# Reading a nanobody interface, side chain by side chain

The target is an HTH arsR-type domain-containing protein from Devosiaceae.

Target sequence: MSTALIDHGQLTDIAEIFRLLGDPGRLRIMLCCLEEAKPVGRIAEELSLPQPSVSRHLRLLRGSRLMARERKGKQVFYRVAEDNVRSILLNAVAHLADGPRP

Starting nanobody: QVQLVESGGGLVQAGGSLRLSCAASGISFIAYVMAWYRQDPGKQRALVARIGARGGTNYDDSVKGRFTISRDNAKNTVHLQMNSLKPEDTAVYYCNAYMDVLNRQYWGQGTQVTVSS

The predicted pose of the binder on its target:
Amino acid sequence: MSTALIDHGQLTDIAEIFRLLGDPGRLRIMLCCLEEAKPVGRIAEELSLPQPSVSRHLRLLRGSRLMARERKGKQVFYRVAEDNVRSILLNAVAHLADGPRP
Amino acid sequence: QVQLVESGGGLVQAGGSLRLSCAASGISFIAYVMAWYRQDPGKQRALVARIGARGGTNYDDSVKGRFTISRDNAKNTVHLQMNSLKPEDTAVYYCNAYMDVLNRQYWGQGTQVTVSS
Repeated sequence: MSTALIDHGQLTDIAEIFRLLGDPGRLRIMLCCLEEAKPVGRIAEELSLPQPSVSRHLRLLRGSRLMARERKGKQVFYRVAEDNVRSILLNAVAHLADGPRP
Repeated sequence: QVQLVESGGGLVQAGGSLRLSCAASGISFIAYVMAWYRQDPGKQRALVARIGARGGTNYDDSVKGRFTISRDNAKNTVHLQMNSLKPEDTAVYYCNAYMDVLNRQYWGQGTQVTVSS
């Protein structure tokens, strides 16, 4: 009775991940932390974005498990959550990294 | 911490060859277009050669056929093979890493190339 069912919940979850990745602001935040974890203040400074805007994006990205939060002493750092997520980002950037335009 | 460290420069006679190397650390190497620039005294840095993550290359016209840029993504290195060197190739050569989507750029310290006639 429970076999051969289409799992629309998994497709919805996948679609939500791509929706979150489809925002240039959130992409910039994730790429900014590609090489190292960073506190929100540094992310905001590096991207020239208001810190509240970065914090809102980070909450969404953490809620979807695309980014993770780590406490180190009194500071909170944000990193790309998993190697698989890093690979998606790296492959996308590498695909577009062609060198100078003619 | 990001570092780009050049090596392989030196003094060579015209017609000779040098191989420049740049070792990168602290970056996700395949996300960067790697390049070699040169700087003559009193002038701005000028592109010599560029290589994308997928291996696409571009060269300044003055070095085409003589210089070859290459990268080793497993070792995080980029190289410039410089053949048939001329006195006008004398300059400081700089390694450059550029990530277009973040407009992020890093420079090495430079290595001197001197070609004597």

The nanobody's CDR1 lies against target loop residue E35 and the helix carrying target L90, V93 and A94. CDR2 covers that helix's end, where binder R54 pairs with target D98. CDR3 reaches target L31 and forms salt bridges through binder R104 to target E35 and E46.

All structures, gains, losses and ties here are computed rather than measured. Numbering runs sequentially along each chain, without an antibody scheme, and residues belong to the binder unless marked as the target's. Each design modifies the best so far, called the reference.

## 1. S28→N

Problem: Is S28→N worth synthesizing for tighter binding?

Solution: Probably not; predicted binding is about unchanged. In CDR1, asparagine keeps serine's backbone hydrogen bond to target E35 and adds hydrogen bonds to target E35 and R86. Contacts lost at binder I30, R50 and R54 may offset those gains. The reference stays.

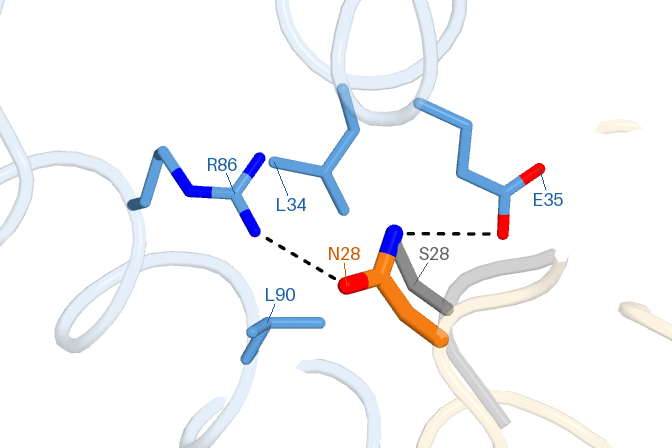
S28→N is shown near target L34, E35, R86 and L90, with the old side chain gray, the new orange and target residues blue. In every panel, a dashed line is a polar contact in that particular model; the text follows the consensus of the predictions, so the two can differ.

## 2. G26→L, R50→L, A53→N, L102→P

Problem: What should we expect from these four substitutions?

Solution: Binding is likely far weaker than the reference's. R50, A53 and L102 originally touch target P100, A94 and L31, respectively. The variant has no reliable modelled placement, so the cause is unresolved.

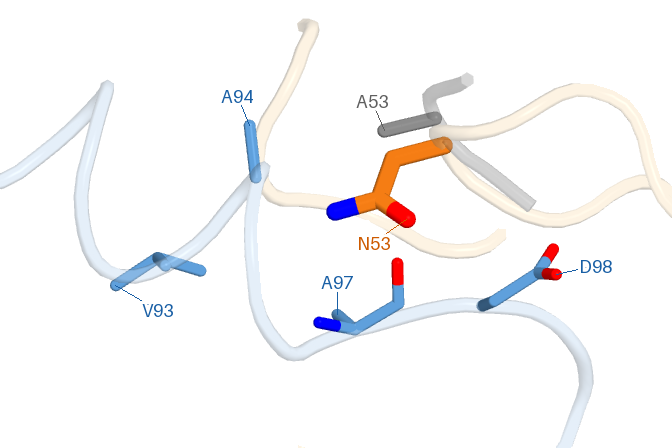
A53→N is shown with target V93, A94, A97 and D98.

## 3. A31→G, A53→P, G56→P

Problem: Does this trio make a weaker binder?

Solution: Yes, it is predicted to be weaker. The original alanines rest against target V93 and A94. Glycine loosens a backbone and proline restricts it, so the loops may shift, but the modelled complex is too uncertain to tell.

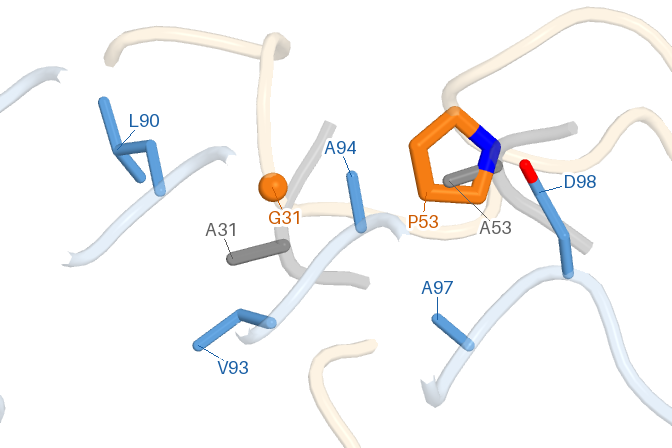
A53→P and A31→G appear with target L90, V93, A94 and A97.

## 4. G26→I, R54→L, N58→W

Problem: Would dropping this design mean missing a better binder?

Solution: No, drop it; predicted binding declines. Leucine cannot reproduce R54's salt bridge to target D98. That may contribute, though no dependable structure emerges and the other two substitutions could also matter.

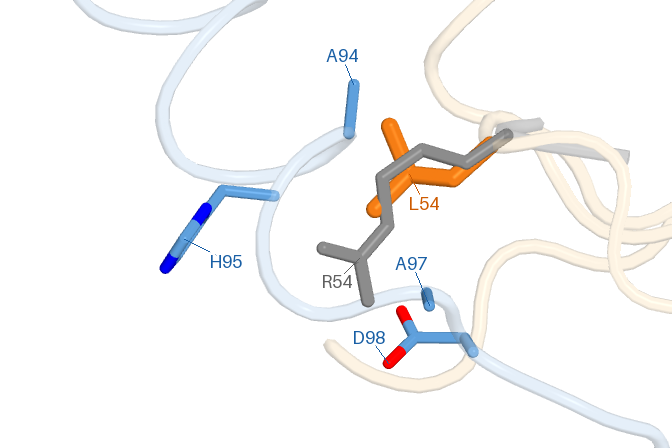
R54→L is shown with target A94, H95, A97 and D98.

## 5. I27→R, I30→V, V33→L, L102→M

Problem: Is this combination worth making for a tighter grip?

Solution: Probably not; computed binding is similar. R27 gains a salt bridge to target D83 but approaches positively charged target R86. M102 extends leucine's contact with target L31 to target R28 and C32, while V30 and L33 barely reach the target and Y32 loses target E35. These changes plausibly cancel, and none is kept.

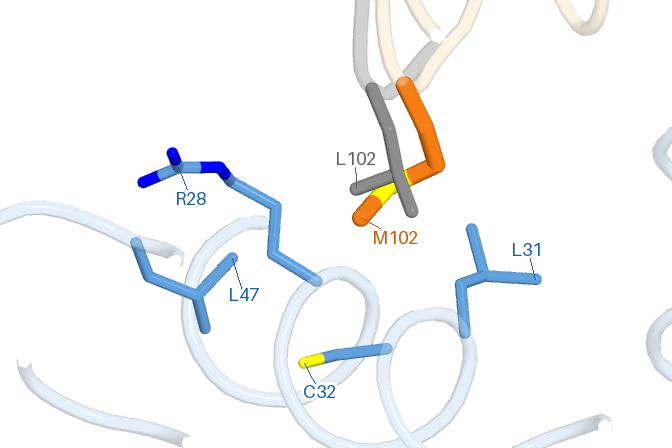
L102→M appears with target R28, L31, C32 and L47.

## 6. S28→R

Problem: How should S28→R compare with the reference?

Solution: Binding is predicted to suffer. Serine sits against target E35 and L90, where arginine may be too bulky despite its complementary charge. No trustworthy placement is available to confirm that.

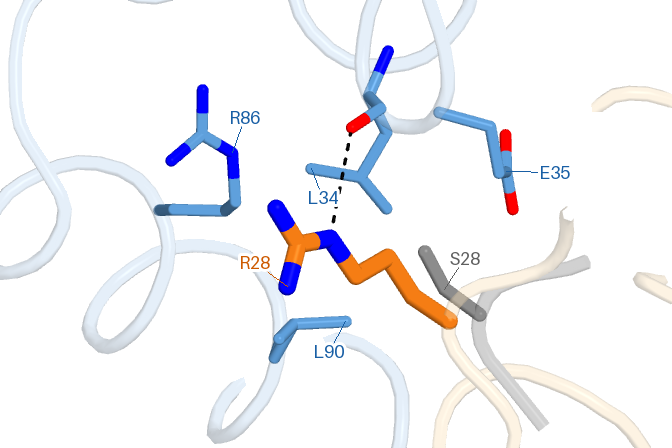
S28→R is shown with target L34, E35, R86 and L90.

## 7. G26→S, A53→P, M99→F, V101→P

Problem: Do these substitutions weaken binding?

Solution: No, predicted binding is stronger, and this becomes the reference. S26 adds a hydrogen bond to target E35, which glycine only brushes. P53 gives up alanine's backbone hydrogen bond to target A97 but nestles against target A94, A97 and D98.

In CDR3, F99 and P101 both gain contact with target L31, a leucine well suited to their nonpolar rings. R104 loses its salt bridge to target E35. No single substitution can claim the net gain.

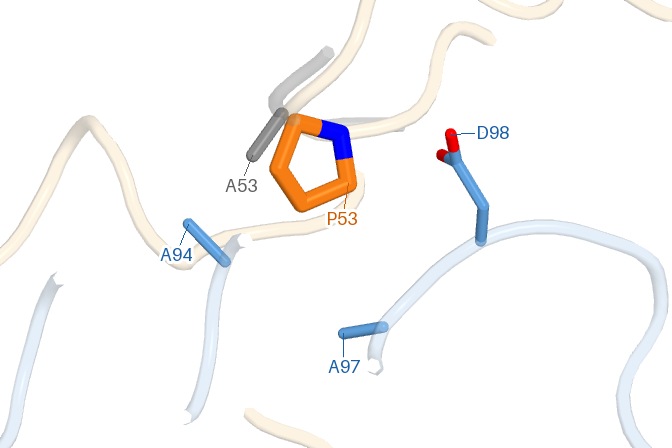
A53→P appears with target A94, A97 and D98.

## 8. S28→H, R54→S, F99→W

Problem: Would leaving this variant off the panel cost us a better binder?

Solution: No; predicted binding falls sharply. It replaces S28, hydrogen-bonded to target E35, removes R54's charge beside target D98, and enlarges the ring against target L31. Without a credible model of the complex, any of these could be responsible.

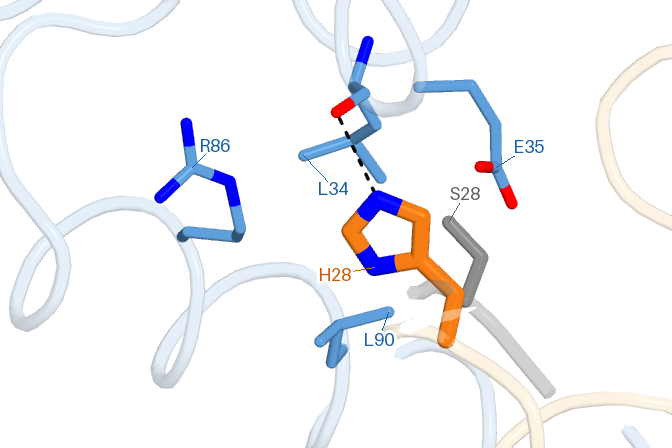
S28→H is shown with target L34, E35, R86 and L90.

## 9. L102→W

Problem: Does L102→W merit synthesis if affinity is the goal?

Solution: No, it is expected to bind far worse. Leucine fits against target R28, L31 and C32. Flexible methionine is tolerated within design 5, so tryptophan's rigid bulk may be the trouble, although its placement is uncertain.

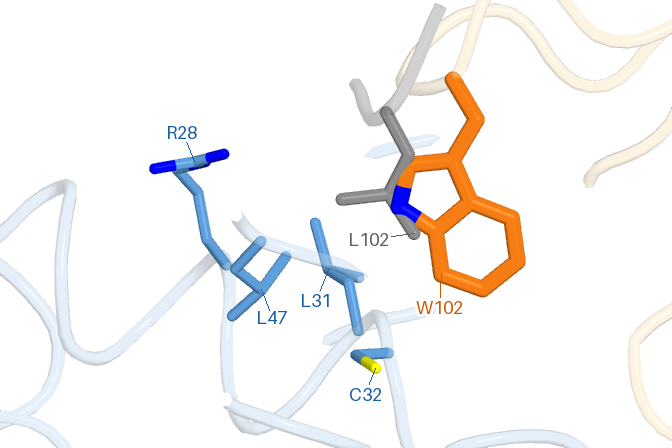
L102→W appears with target R28, L31, C32 and L47.

## 10. S28→A

Problem: What is the expected outcome of S28→A?

Solution: Predicted binding improves, giving a new reference. Alanine trades serine's hydrogen bonds to target E35 for contact with nonpolar target L34. With asparagine neutral and arginine harmful in the starting design, this site appears to prefer something small and nonpolar.

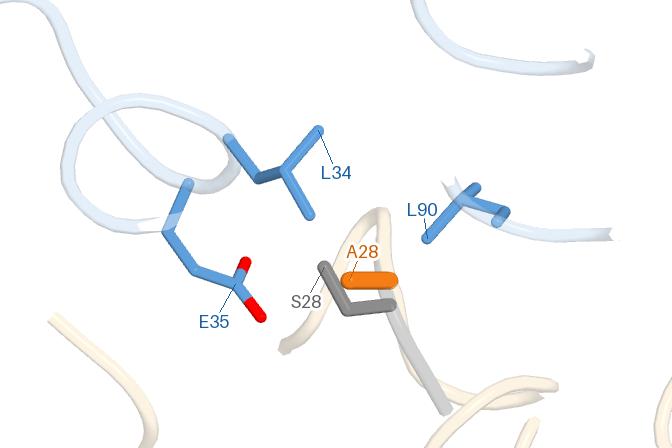
S28→A is shown with target L34, E35 and L90.

## 11. I30→Y, R50→K, Y98→F, R104→P

Problem: Is this variant a weaker binder?

Solution: Yes, much weaker by prediction. P104 loses arginine's salt bridge to target E46, K50 loses contact with target R101, and binder P101 leaves target L31 and V93. Y30 still touches target L90, while position 98 has no steady contact either way. Disturbed CDR3 packing is one plausible cause.

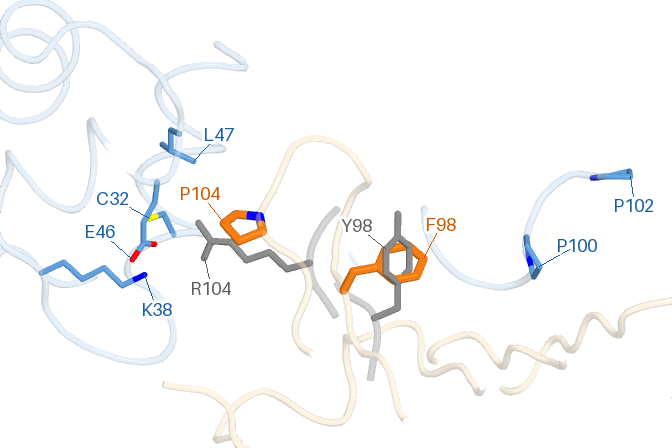
R104→P and Y98→F appear with target K38, E46, L47 and P100.

## 12. S26→N, V33→A, R54→P, N96→Y

Problem: If we skip this set, do we overlook a better binder?

Solution: No, skip it; computed binding drops steeply. N26 loses serine's hydrogen bond to target E35, and P54 loses arginine's bonds to target H95 and D98. A33 gains contact with target G99, apparently too little to compensate, and Y96 makes no lasting contact.

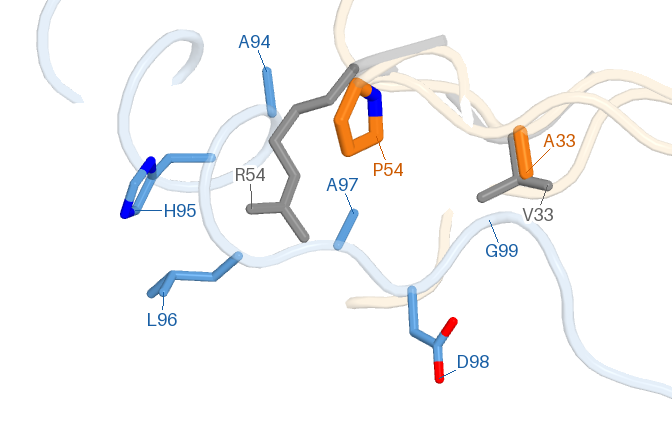
R54→P and V33→A are shown with target H95, A97, D98 and G99.

## 13. A31→G, G56→P, Y98→G

Problem: Is this trio worth synthesizing for stronger binding?

Solution: Yes, it is predicted to bind better and becomes the reference. P56 rests against target D98, which glycine only grazes. G31 eases off target V93, while A28 gains target L90 and Y32 regains packing against target E35. R54 loses its salt bridge, and contacts reveal no role for G98.

Two of these substitutions also occur in unfavorable design 3, suggesting that their surroundings matter.

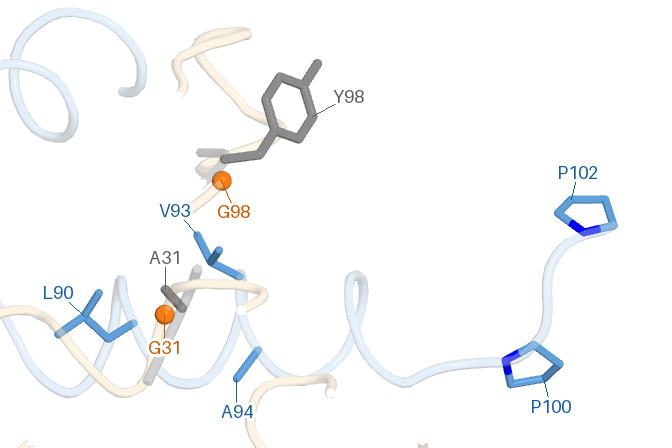
A31→G and Y98→G appear with target L90, V93, A94 and P100.

## 14. S26→G, F99→M, P101→V

Problem: How should restoring these three starting residues affect binding?

Solution: It is expected to weaken, so the reference stands. G26 loses the hydrogen bond to target E35. Where F99 touches target L31, L34 and V93, methionine keeps only the last, and V101 scarcely reaches target L31. This supports the replaced residues as a group.

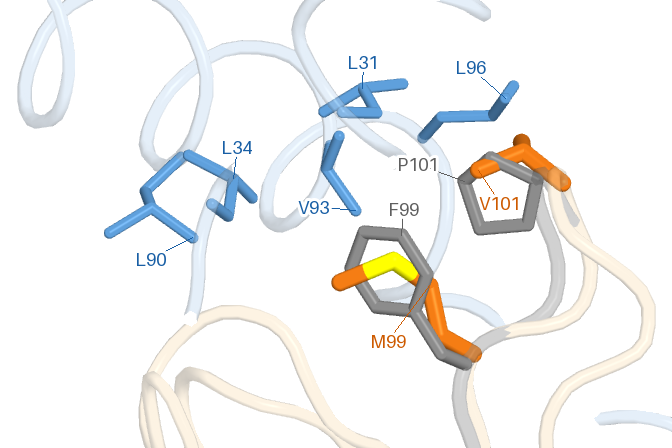
F99→M and P101→V are shown with target L31, L34, L90 and V93.

## 15. F99→D

Problem: Does F99→D loosen the nanobody's hold?

Solution: Yes, predicted binding is far weaker, with no convincing placement. Phenylalanine covers the hydrophobic patch of target L31, L34 and V93. Aspartate is shorter and charged, so it probably sacrifices packing and is costly to bury.

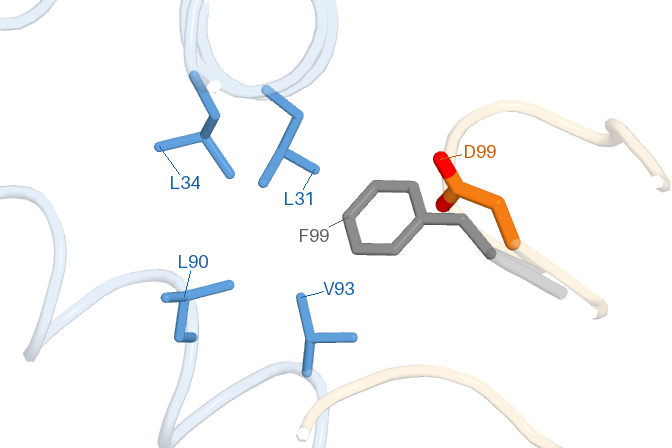
F99→D appears with target L31, L34, L90 and V93.

## 16. I30→L

Problem: Would dropping I30→L mean missing a better binder?

Solution: Yes, keep it as the reference; modelled binding improves. Leucine retains isoleucine's contact with target L90 and adds target A94, although binder R54 loses packing against target D98. The two side chains are the same size, so leucine's branching probably suits this helix better.

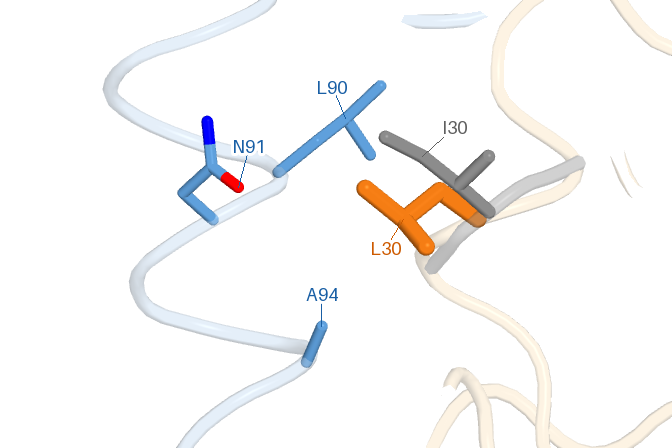
I30→L is shown with target L90, N91 and A94.

## 17. D100→E

Problem: Is D100→E worth making for higher affinity?

Solution: Probably not; predicted binding is comparable, so D100 stays. Glutamate keeps the charge but loses aspartate's salt bridge to target R101, suggesting that this pairing contributes little.

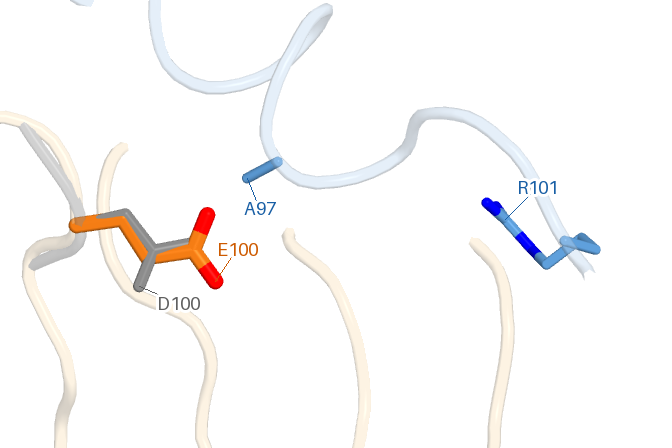
D100→E appears with target A97 and R101.

## What this target wants

Design 16 is the best overall, with a confidently modelled interface and far better predicted binding than the start. It carries G26→S, S28→A, I30→L, A31→G, A53→P, G56→P, Y98→G, M99→F and V101→P.

Final sequence: QVQLVESGGGLVQAGGSLRLSCAASSIAFLGYVMAWYRQDPGKQRALVARIGPRGPTNYDDSVKGRFTISRDNAKNTVHLQMNSLKPEDTAVYYCNAGFDPLNRQYWGQGTQVTVSS

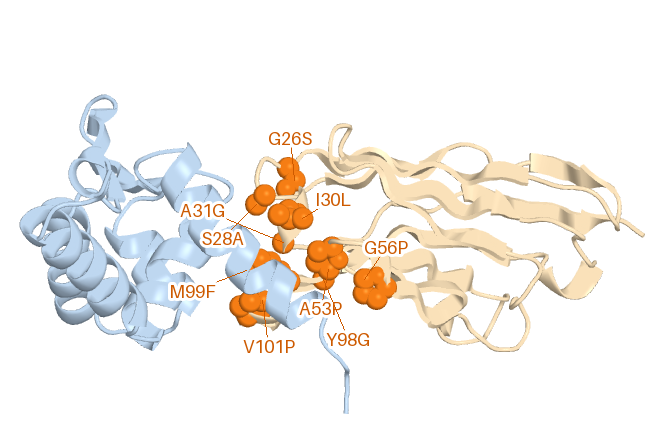
The final complex shows the target in pale blue, the binder in pale orange and side chains changed from the start as orange spheres.

The predictions favor closely fitted nonpolar side chains. In CDR3, F99, P101 and L102 gather around target L31. In CDR1, small A28 and branched L30 together cover target L34, L90 and A94. In CDR2, P53 and P56 meet target D98, though neither is tested alone.

Polar contacts border this surface. S26, Y32 and the I27 backbone hydrogen-bond to target E35, R54 bonds to target N91 and D98, and R104 pairs with target E46.

The predictions argue against arginine at binder position 28, aspartate at 99 and tryptophan at 102. Replacing R54 or R104 also looks risky, though that evidence comes only from combinations. Overall, they favor matching the shape of the target's hydrophobic surface over simply adding hydrogen bonds or bulk.